The target is an archaeal NifU C-terminal domain-containing protein, from a family associated with iron-sulfur cluster assembly. Its site is largely helical, with exposed methionine and aromatic side chains bordered by polar residues and loops.

Target sequence: MVDKQVILDSVGPVQAILDAHDGIVNVLDTTDGVIMISLEGGCTGCSATPMTAMQIYYSLMKLEEVNDVIFANGELPAYMRSFIDDKLNIEQE

Starting antibody Fv: VH: EVQLVESGPALVKPTQTLTLTCSFSGFSLSTSSVIVSWIRQPPGKALEWLALIGKAGSSDYITYSSSLKTRLTISKDTSKSQVVLTMTNMDPVDTATYYCARLVFLVEELSVHLDLWGRGTLVTVSS VL: QPVLTQPPSASGTPGQRVTISCSGSSSIMGRSVISWYQQVPGTAPKLLIYGNNIRPSGVPDRFSGSKSATSASLAISGLQSEDEADYYCAAADLEDEATYVFGGGTKLTVL

The predicted pose of the binder on its target:
């Protein structure tokens, strides 16, 4: 089990966006290093979801104990996930 | 040294198809971090984004301006370090300077921007 | 397609501080990071600010950017005659697919 607070602390760069929108990162599950996340915005019609999801995905996938990150409400578009996976693969080389 | 250079005809007649080539050096499209975009600017008017091409996983990733997408096609030749834009059914209102530029996606900074621009090529559409 | 709105013109005298605004719908401004481009007449645009407020190497520190939930602003302090140019804000729209949009541009005149 990965500690939920460690997950929340690791998403530092996204905090400024979250603070501006009263956004909430919910860590729903951490079983087997598969981190399930949902994002909530604090204002109606306002969303930083694609950028926030991208930063969370990038930051968490760099952690050794994390095997995958899944956004429960589809906050991370598939094309963007592919772009980040490619970046992570280059950095491992 | 990193640069992009646009090439193509200076004059096009109405209804013809425009073909523009962006030749670049000092970077490669074989990496997912590098995207090439086309932008145009009619004389005395604002910049207008047209299209981009990059890589997502093993496939090309391509998007177009919604207002022009039926007239635009973008492609790349990684071995030649070139990107090609075609635009069909040219009209005098399409007279503009056409730029290619490098689009970068900086995940840590949460920024998507055009960090390097070609000098542009003027295309005049006139009978 | 999202719209970014800028005043068509701005002016100042040498040494003054001038600001140029960029506004858009709450959806584009709330989910986007703003970049600024400078275009000296007869030349290609160049990147001036990215990441809302980050200067690339070679851009003088008298240029600064800021952003709120509803607008972005470019500030030029210590205005100089060579700052006379067109200024564009821009943002990516990443919701469904990656697209890009420019503001209408602001012509800055140095009096």

Residues are numbered sequentially along each chain. Antibody residues are labelled heavy-chain or light-chain, and partners named without a chain belong to the target. All structures and effects on binding are computed, with no laboratory measurement behind them. Each variant is compared with the parent, the best design so far, and its mutations are kept only where stated.

## Variant 1

In the event of heavy-chain Ser32Asp/Leu110His and light-chain Leu94Phe, affinity will probably stay put. Heavy-chain position 32 leaves Phe83 and Asp86, while His110 keeps Met51 and Gln55, adding Ile17 and a hydrogen bond to Gln55. Light-chain Phe94 still covers Met51 and Met80, but the backbone hydrogen bond to Tyr79 passes to light-chain Glu95. Gains and losses may cancel.

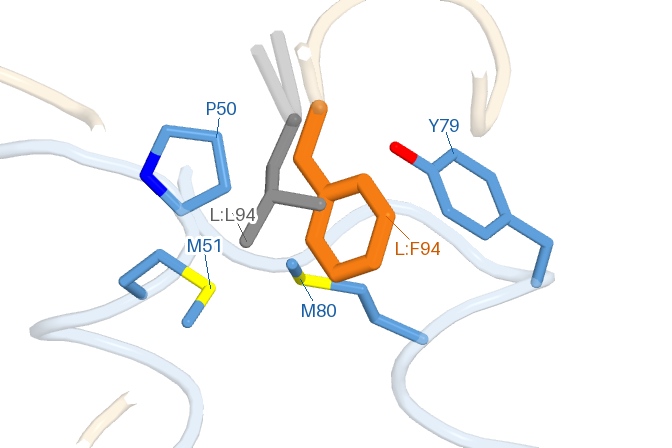
Light-chain Leu94Phe is shown with Met51, Tyr79 and Met80, the old side chain in gray, the new in orange and target residues in blue. Throughout, dashed lines are the polar contacts of just the one model drawn; the description keeps to bonds found in a majority of the models.

## Variant 2

Binding-wise, the light-chain Arg31Ser variant is predicted to be unchanged. The CDR-L1 arginine only grazes Ser47, Ala48 and Met51, whereas serine rests on Ala48 and hydrogen-bonds to its backbone. Losing the contact between heavy-chain Phe105 and Met54 may offset this.

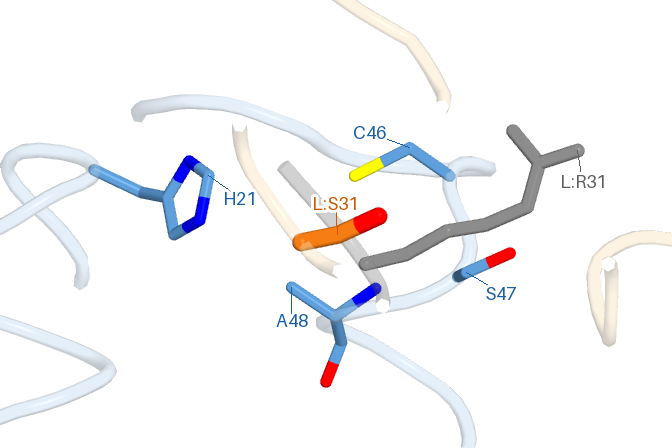
Light-chain Arg31Ser is shown with Ser47 and Ala48.

## Variant 3

With heavy-chain Gly57Arg/Tyr61Phe in place, the binder is expected to underperform the parent. In CDR-H2, position 57 keeps its backbone hydrogen bond to Asp86 but forms no salt bridge, and the ring at 61 moves from Tyr79 to Phe83. Glycine's flexibility or tyrosine's hydroxyl could be missed.

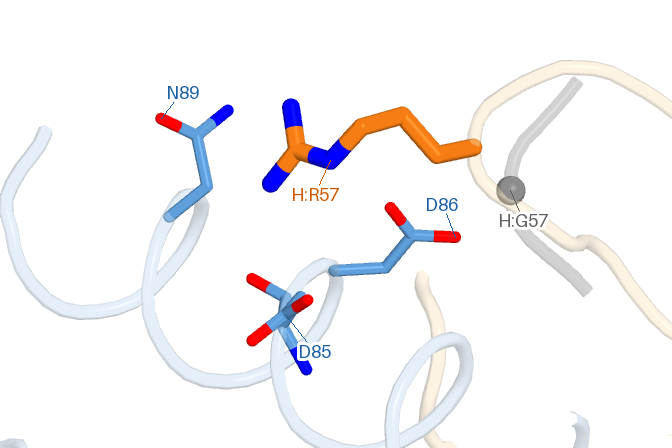
Heavy-chain Gly57Arg is shown with Asp85, Asp86 and Asn89.

## Variant 4

For heavy-chain Phe105Tyr, the model expects binding to hold. This CDR-H3 ring stays on Phe83 and hydrogen-bonds to its backbone, but leaves Met54, apparently an even trade of nonpolar for polar contact.

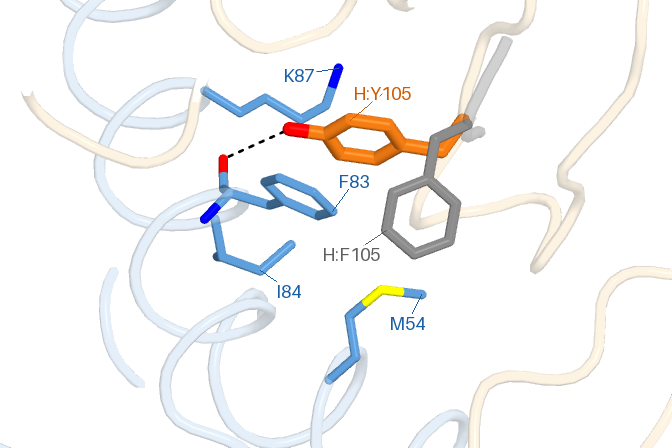
Heavy-chain Phe105Tyr is shown with Met54 and Phe83.

## Variant 5

In the event of heavy-chain Glu108Ile and light-chain Leu94Ile, affinity will probably decrease sharply. In the parent, heavy-chain Glu108 lies against Tyr58 and light-chain Leu94 against Met51 and Met80. The variant cannot be placed reliably on the target, so contacts offer no explanation.

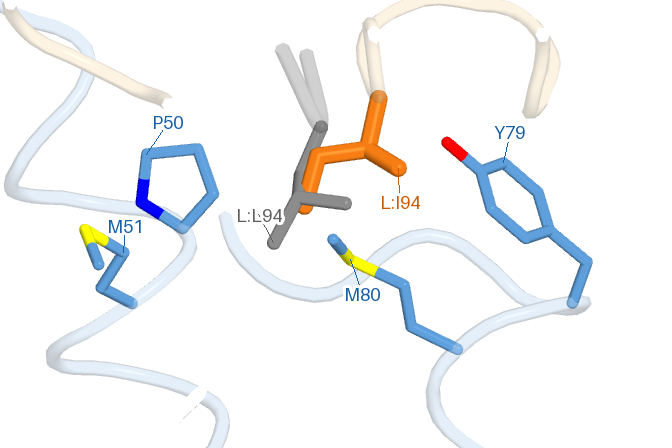
Light-chain Leu94Ile is shown with Met51, Tyr79 and Met80.

## Variant 6

Binding-wise, the heavy-chain Thr31Val variant is modelled as unchanged. Replacing a hydroxyl with a methyl firms up a glancing CDR-H1 contact with hydrophobic Ile90, which is perhaps too peripheral to matter.

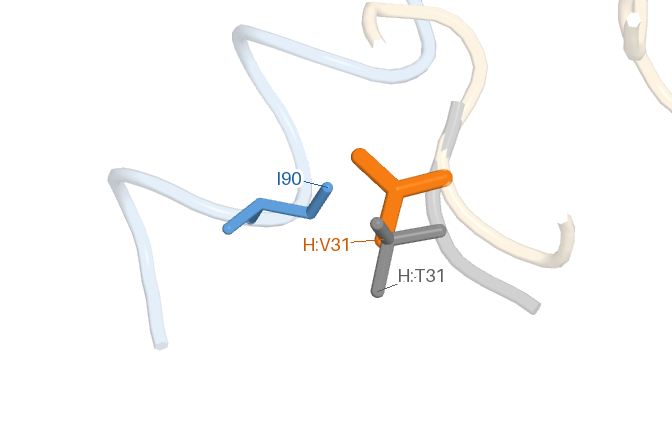
Heavy-chain Thr31Val is shown with Ile90.

## Variant 7

With heavy-chain Phe105Ile and light-chain Arg31Ser in place, the binder is predicted to outperform the parent, and replaces it. Heavy-chain Ile105 retains Met54 and Phe83, and light-chain Ser31 settles on Ala48. Since the serine alone is neutral, the gain plausibly involves isoleucine fitting this hydrophobic patch better than a ring, though the two may cooperate.

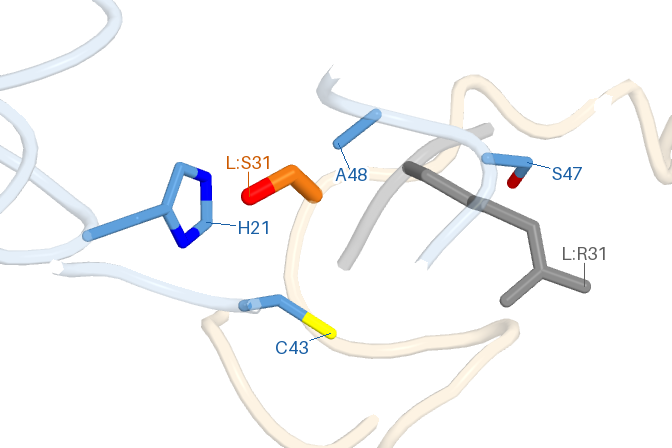
Light-chain Arg31Ser is shown with His21, Ser47 and Ala48.

## Variant 8

For heavy-chain Leu110Pro, the model expects binding to rise, and this becomes the parent. Proline gives up leucine's contact with Ile17 but keeps Met51 and Gln55. Nearby, heavy-chain Val107 loses Ile84 and gains a backbone hydrogen bond to Gln55. Proline restricts the backbone and may hold CDR-H3 in a shape suited to this helix.

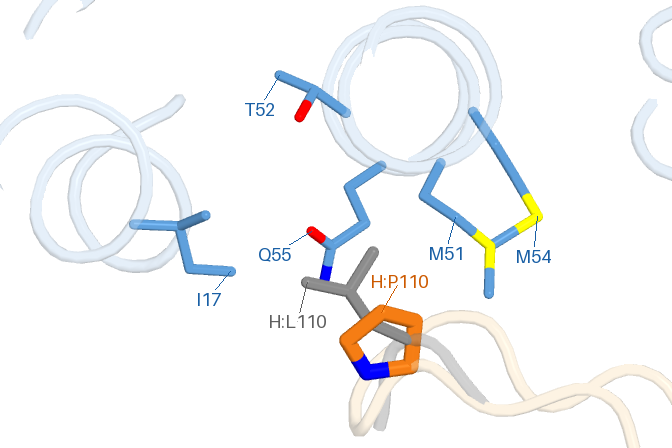
Heavy-chain Leu110Pro is shown with Ile17, Met51 and Gln55.

## Variant 9

In the event of heavy-chain Pro110Trp, affinity will probably decrease steeply. Tryptophan extends beyond Met51 and Gln55 to Val14, Ile17 and Thr52 and hydrogen-bonds to Gln55, but light-chain Val33 loses Met51. Added bulk and lost backbone restraint seem to outweigh the broader contact.

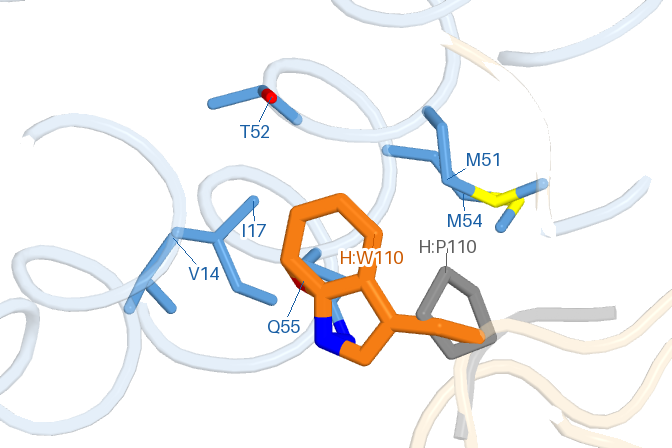
Heavy-chain Pro110Trp is shown with Val14, Ile17, Met51 and Gln55.

## Variant 10

Binding-wise, the heavy-chain Ser32His variant is predicted to be unchanged. Serine barely reaches Ile90 in this parent, while histidine leans on Asp86 without a salt bridge. As with aspartate earlier, this CDR-H1 position appears tolerant.

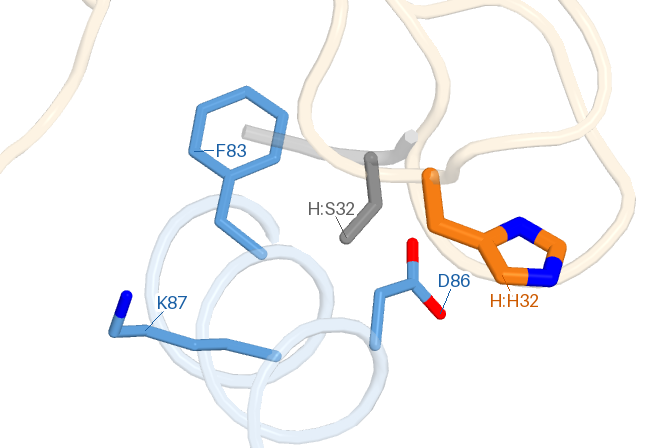
Heavy-chain Ser32His is shown with Phe83, Asp86 and Lys87.

## Variant 11

With heavy-chain Asp60Asn and light-chain Ile28Met/Leu94Ser in place, the binder is expected to outperform the parent, and all three are carried forward. Heavy-chain position 60 and light-chain position 28 make no lasting contact before or after. In CDR-L3, Ser94 keeps Pro50 but relinquishes Met51, Met80 and the backbone hydrogen bond to Tyr79.

The pose shifts: heavy-chain Leu52 and Ile105 gain Tyr79, heavy-chain Tyr61 gains Ser82, and heavy-chain Glu108 leaves Tyr58. The smaller serine may permit this reseating, but no mutation is isolated.

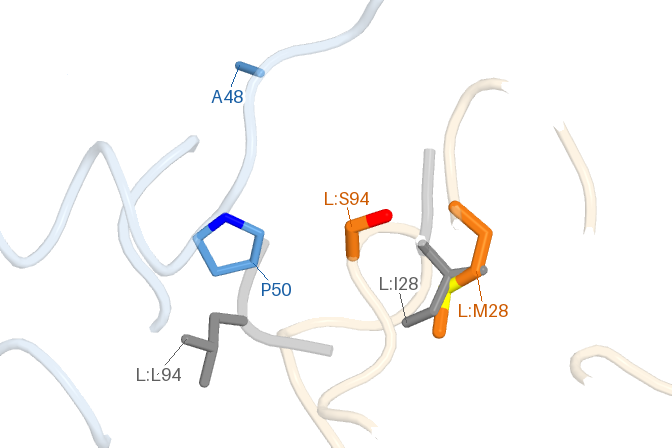
Light-chain Ile28Met/Leu94Ser is shown with Ala48 and Pro50, the old binder overlaid on the new pose.

## Variant 12

For heavy-chain Leu52Met and light-chain Ser31Leu, the model expects binding to fall substantially. Heavy-chain Met52 stays on Tyr79, and light-chain Leu31 keeps Thr49, adding a backbone hydrogen bond to it and a contact with His21. However, heavy-chain Tyr61 loses Phe83, and heavy-chain Val107 no longer packs against Gln55 or Lys87. Extra bulk at the edge might lever these loops away.

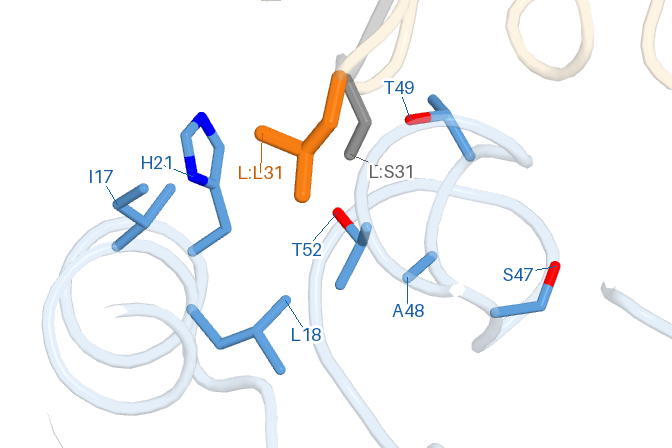
Light-chain Ser31Leu is shown with His21 and Thr49.

## Variant 13

In the event of light-chain Ser27Thr/Glu97His, affinity will probably decrease. Position 27 only skims the loop around Ser47 either way, and position 97 loses faint contacts with Pro77, Ala78 and Tyr79. The likelier cost is next door, where light-chain Ala98 loses Pro77 and both its packing and backbone hydrogen bond with Tyr79.

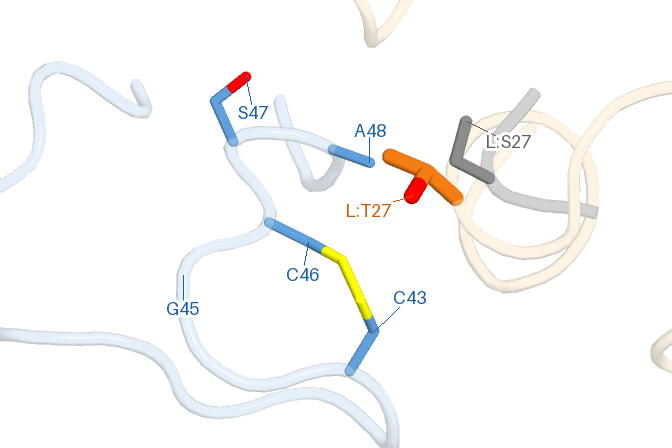
Light-chain Ser27Thr is shown with Gly45, Ser47 and Ala48.

## Variant 14

Binding-wise, the variant with heavy-chain Ser33Asp/Lys55Tyr and light-chain Val33Ser is predicted to be severely impaired. Heavy-chain Tyr55 cannot reproduce lysine's salt bridge with Asp86, and heavy-chain Asp33 loses serine's faint contact with that like-charged residue. Light-chain Ser33 offers Met51 less nonpolar surface than valine, while light-chain Ala98 loses Met80 and its hydrogen bond to Tyr79. Any of these could contribute.

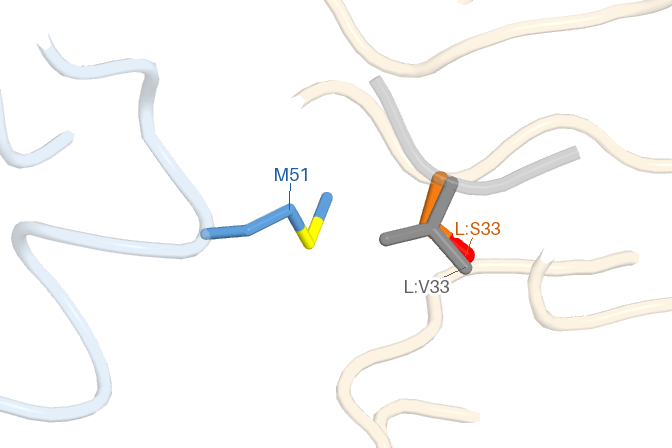
Light-chain Val33Ser is shown with Met51.

## Variant 15

With heavy-chain Ile35Phe and light-chain Ala98Gly in place, the binder is expected to underperform the parent. Light-chain Ala98 nestles among Pro50, Pro77, Tyr79 and Met80, whereas glycine merely brushes Tyr79, without the hydrogen bond. The pose shifts, heavy-chain position 35 swaps Phe83 for Tyr79, and heavy-chain Leu52 and Tyr61 lose contacts. Removing the methyl or adding the ring could unsettle this hydrophobic cluster.

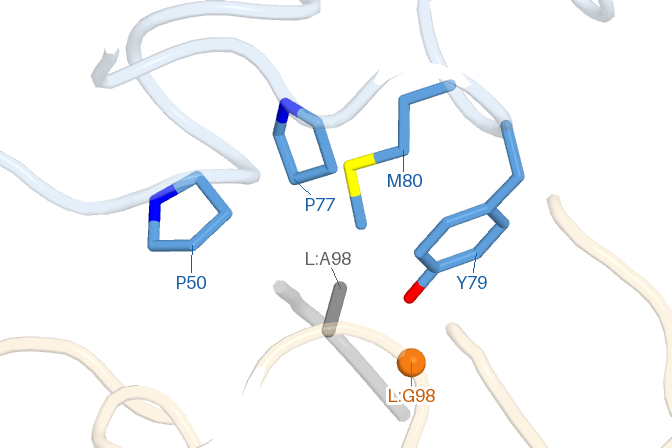
Light-chain Ala98Gly is shown with Pro50, Pro77, Tyr79 and Met80.

## Variant 16

For heavy-chain Ser33Thr/Leu52Val and light-chain Gly30Ser, the model expects binding to fall markedly. Heavy-chain Thr33 loses serine's slight contact with Asp86, heavy-chain Val52 still meets Tyr79, and light-chain position 30 stays clear of the target. Despite gains around Tyr79, heavy-chain Tyr61 loses Phe83, and heavy-chain Val107 loses packing on Gln55 and Ile84. This resembles the Leu52Met variant, hinting that leucine's shape matters, although neither change is tested alone.

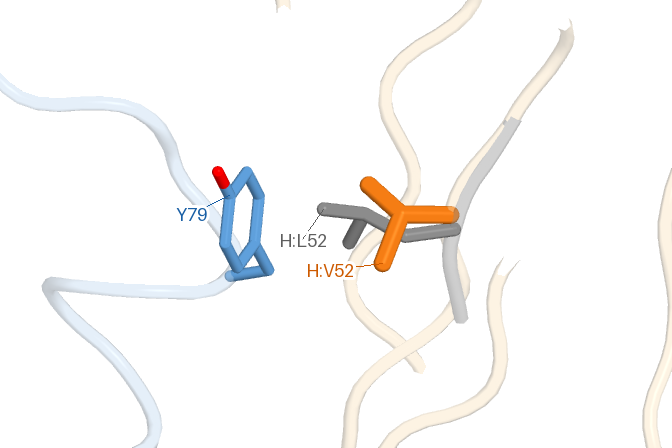
Heavy-chain Leu52Val is shown with Tyr79, the old binder overlaid on the new pose.

## Variant 17

In the event of light-chain Gly30Leu, affinity will probably stay put. Leucine reaches His21, where glycine makes no stable contact, but this outlying addition seems to count for little.

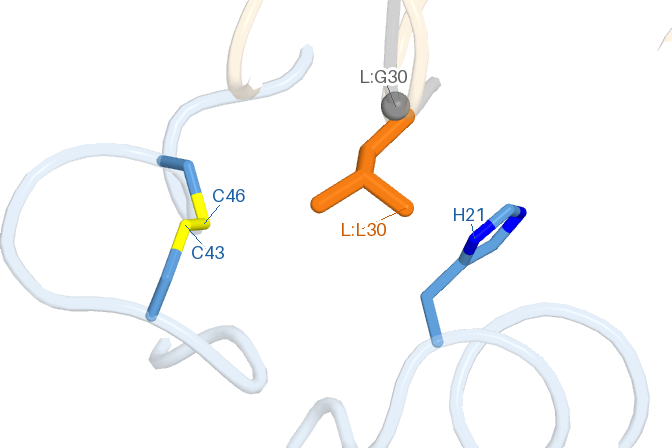
Light-chain Gly30Leu is shown with His21, Cys43 and Cys46.

## Variant 18

Binding-wise, the variant with heavy-chain Gly57Ala/Ile105Phe and light-chain Ser94Asn is modelled as greatly impaired. Heavy-chain Ala57 loses glycine's marginal contact with Asp86. Heavy-chain Phe105 and light-chain Asn94 both add Met80, and the asparagine hydrogen-bonds to Tyr79. Yet the pose shifts, parting heavy-chain Leu52 from Tyr79, heavy-chain Tyr61 from Ser82 and light-chain Ala98 from Pro77. The larger side chains may together crowd the parent's arrangement.

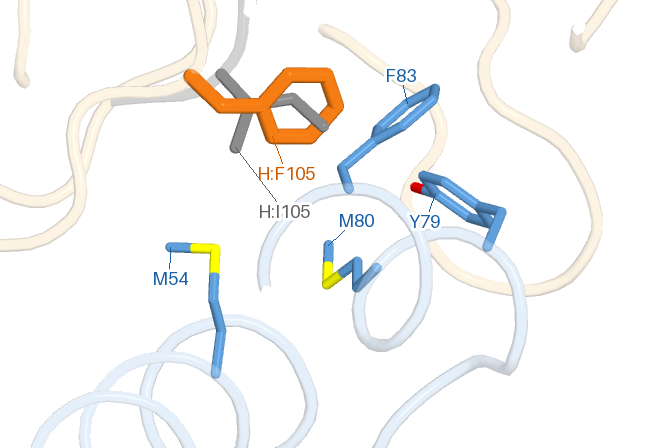
Heavy-chain Ile105Phe is shown with Met54, Tyr79, Met80 and Phe83.

## The final design and the target's preferences

The best design is variant 11, carrying heavy-chain Asp60Asn/Phe105Ile/Leu110Pro and light-chain Ile28Met/Arg31Ser/Leu94Ser. It is predicted to bind far better than the starting antibody, with moderate confidence in the modelled interface.

Final sequence: VH: EVQLVESGPALVKPTQTLTLTCSFSGFSLSTSSVIVSWIRQPPGKALEWLALIGKAGSSNYITYSSSLKTRLTISKDTSKSQVVLTMTNMDPVDTATYYCARLVILVEEPSVHLDLWGRGTLVTVSS VL: QPVLTQPPSASGTPGQRVTISCSGSSSMMGSSVISWYQQVPGTAPKLLIYGNNIRPSGVPDRFSGSKSATSASLAISGLQSEDEADYYCAAADSEDEATYVFGGGTKLTVL

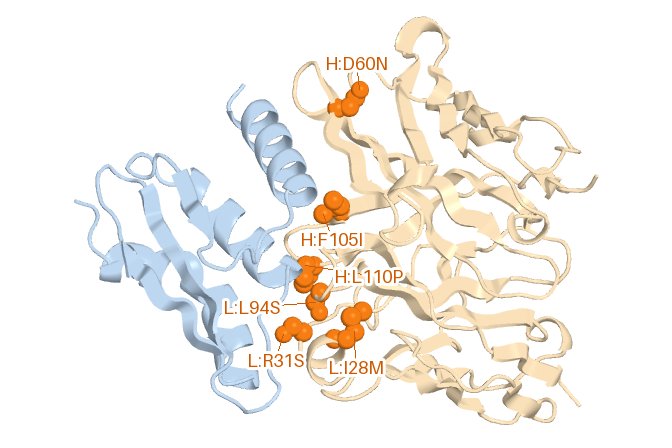
The final complex is shown with the target in pale blue, the binder in pale orange and side chains differing from the start as orange spheres.

The predictions favor close hydrophobic packing around Tyr79 and Phe83, supplied by aliphatic heavy-chain Ile35, Leu52 and Ile105 and aromatic heavy-chain Tyr61. Along the Met51 helix they favor compact nonpolar residues: heavy-chain Val107, Pro110 and Val112, and light-chain Val33. Polar anchoring comes from heavy-chain Lys55 paired with Asp86, and from backbone hydrogen bonds joining CDR-H3 to Gln55 and light-chain Ala98 to Tyr79. Small side chains appear to suit light-chain positions 31, 94 and 98, although many of these preferences are inferred from combined mutations.

The predictions argue against tryptophan at heavy-chain position 110, and against combinations that remove the salt bridge, dislodge light-chain Ala98 or pull heavy-chain Tyr61 and Val107 off their partners. Extra contacts at the rim, with His21 or Ile90, bring no predicted gain.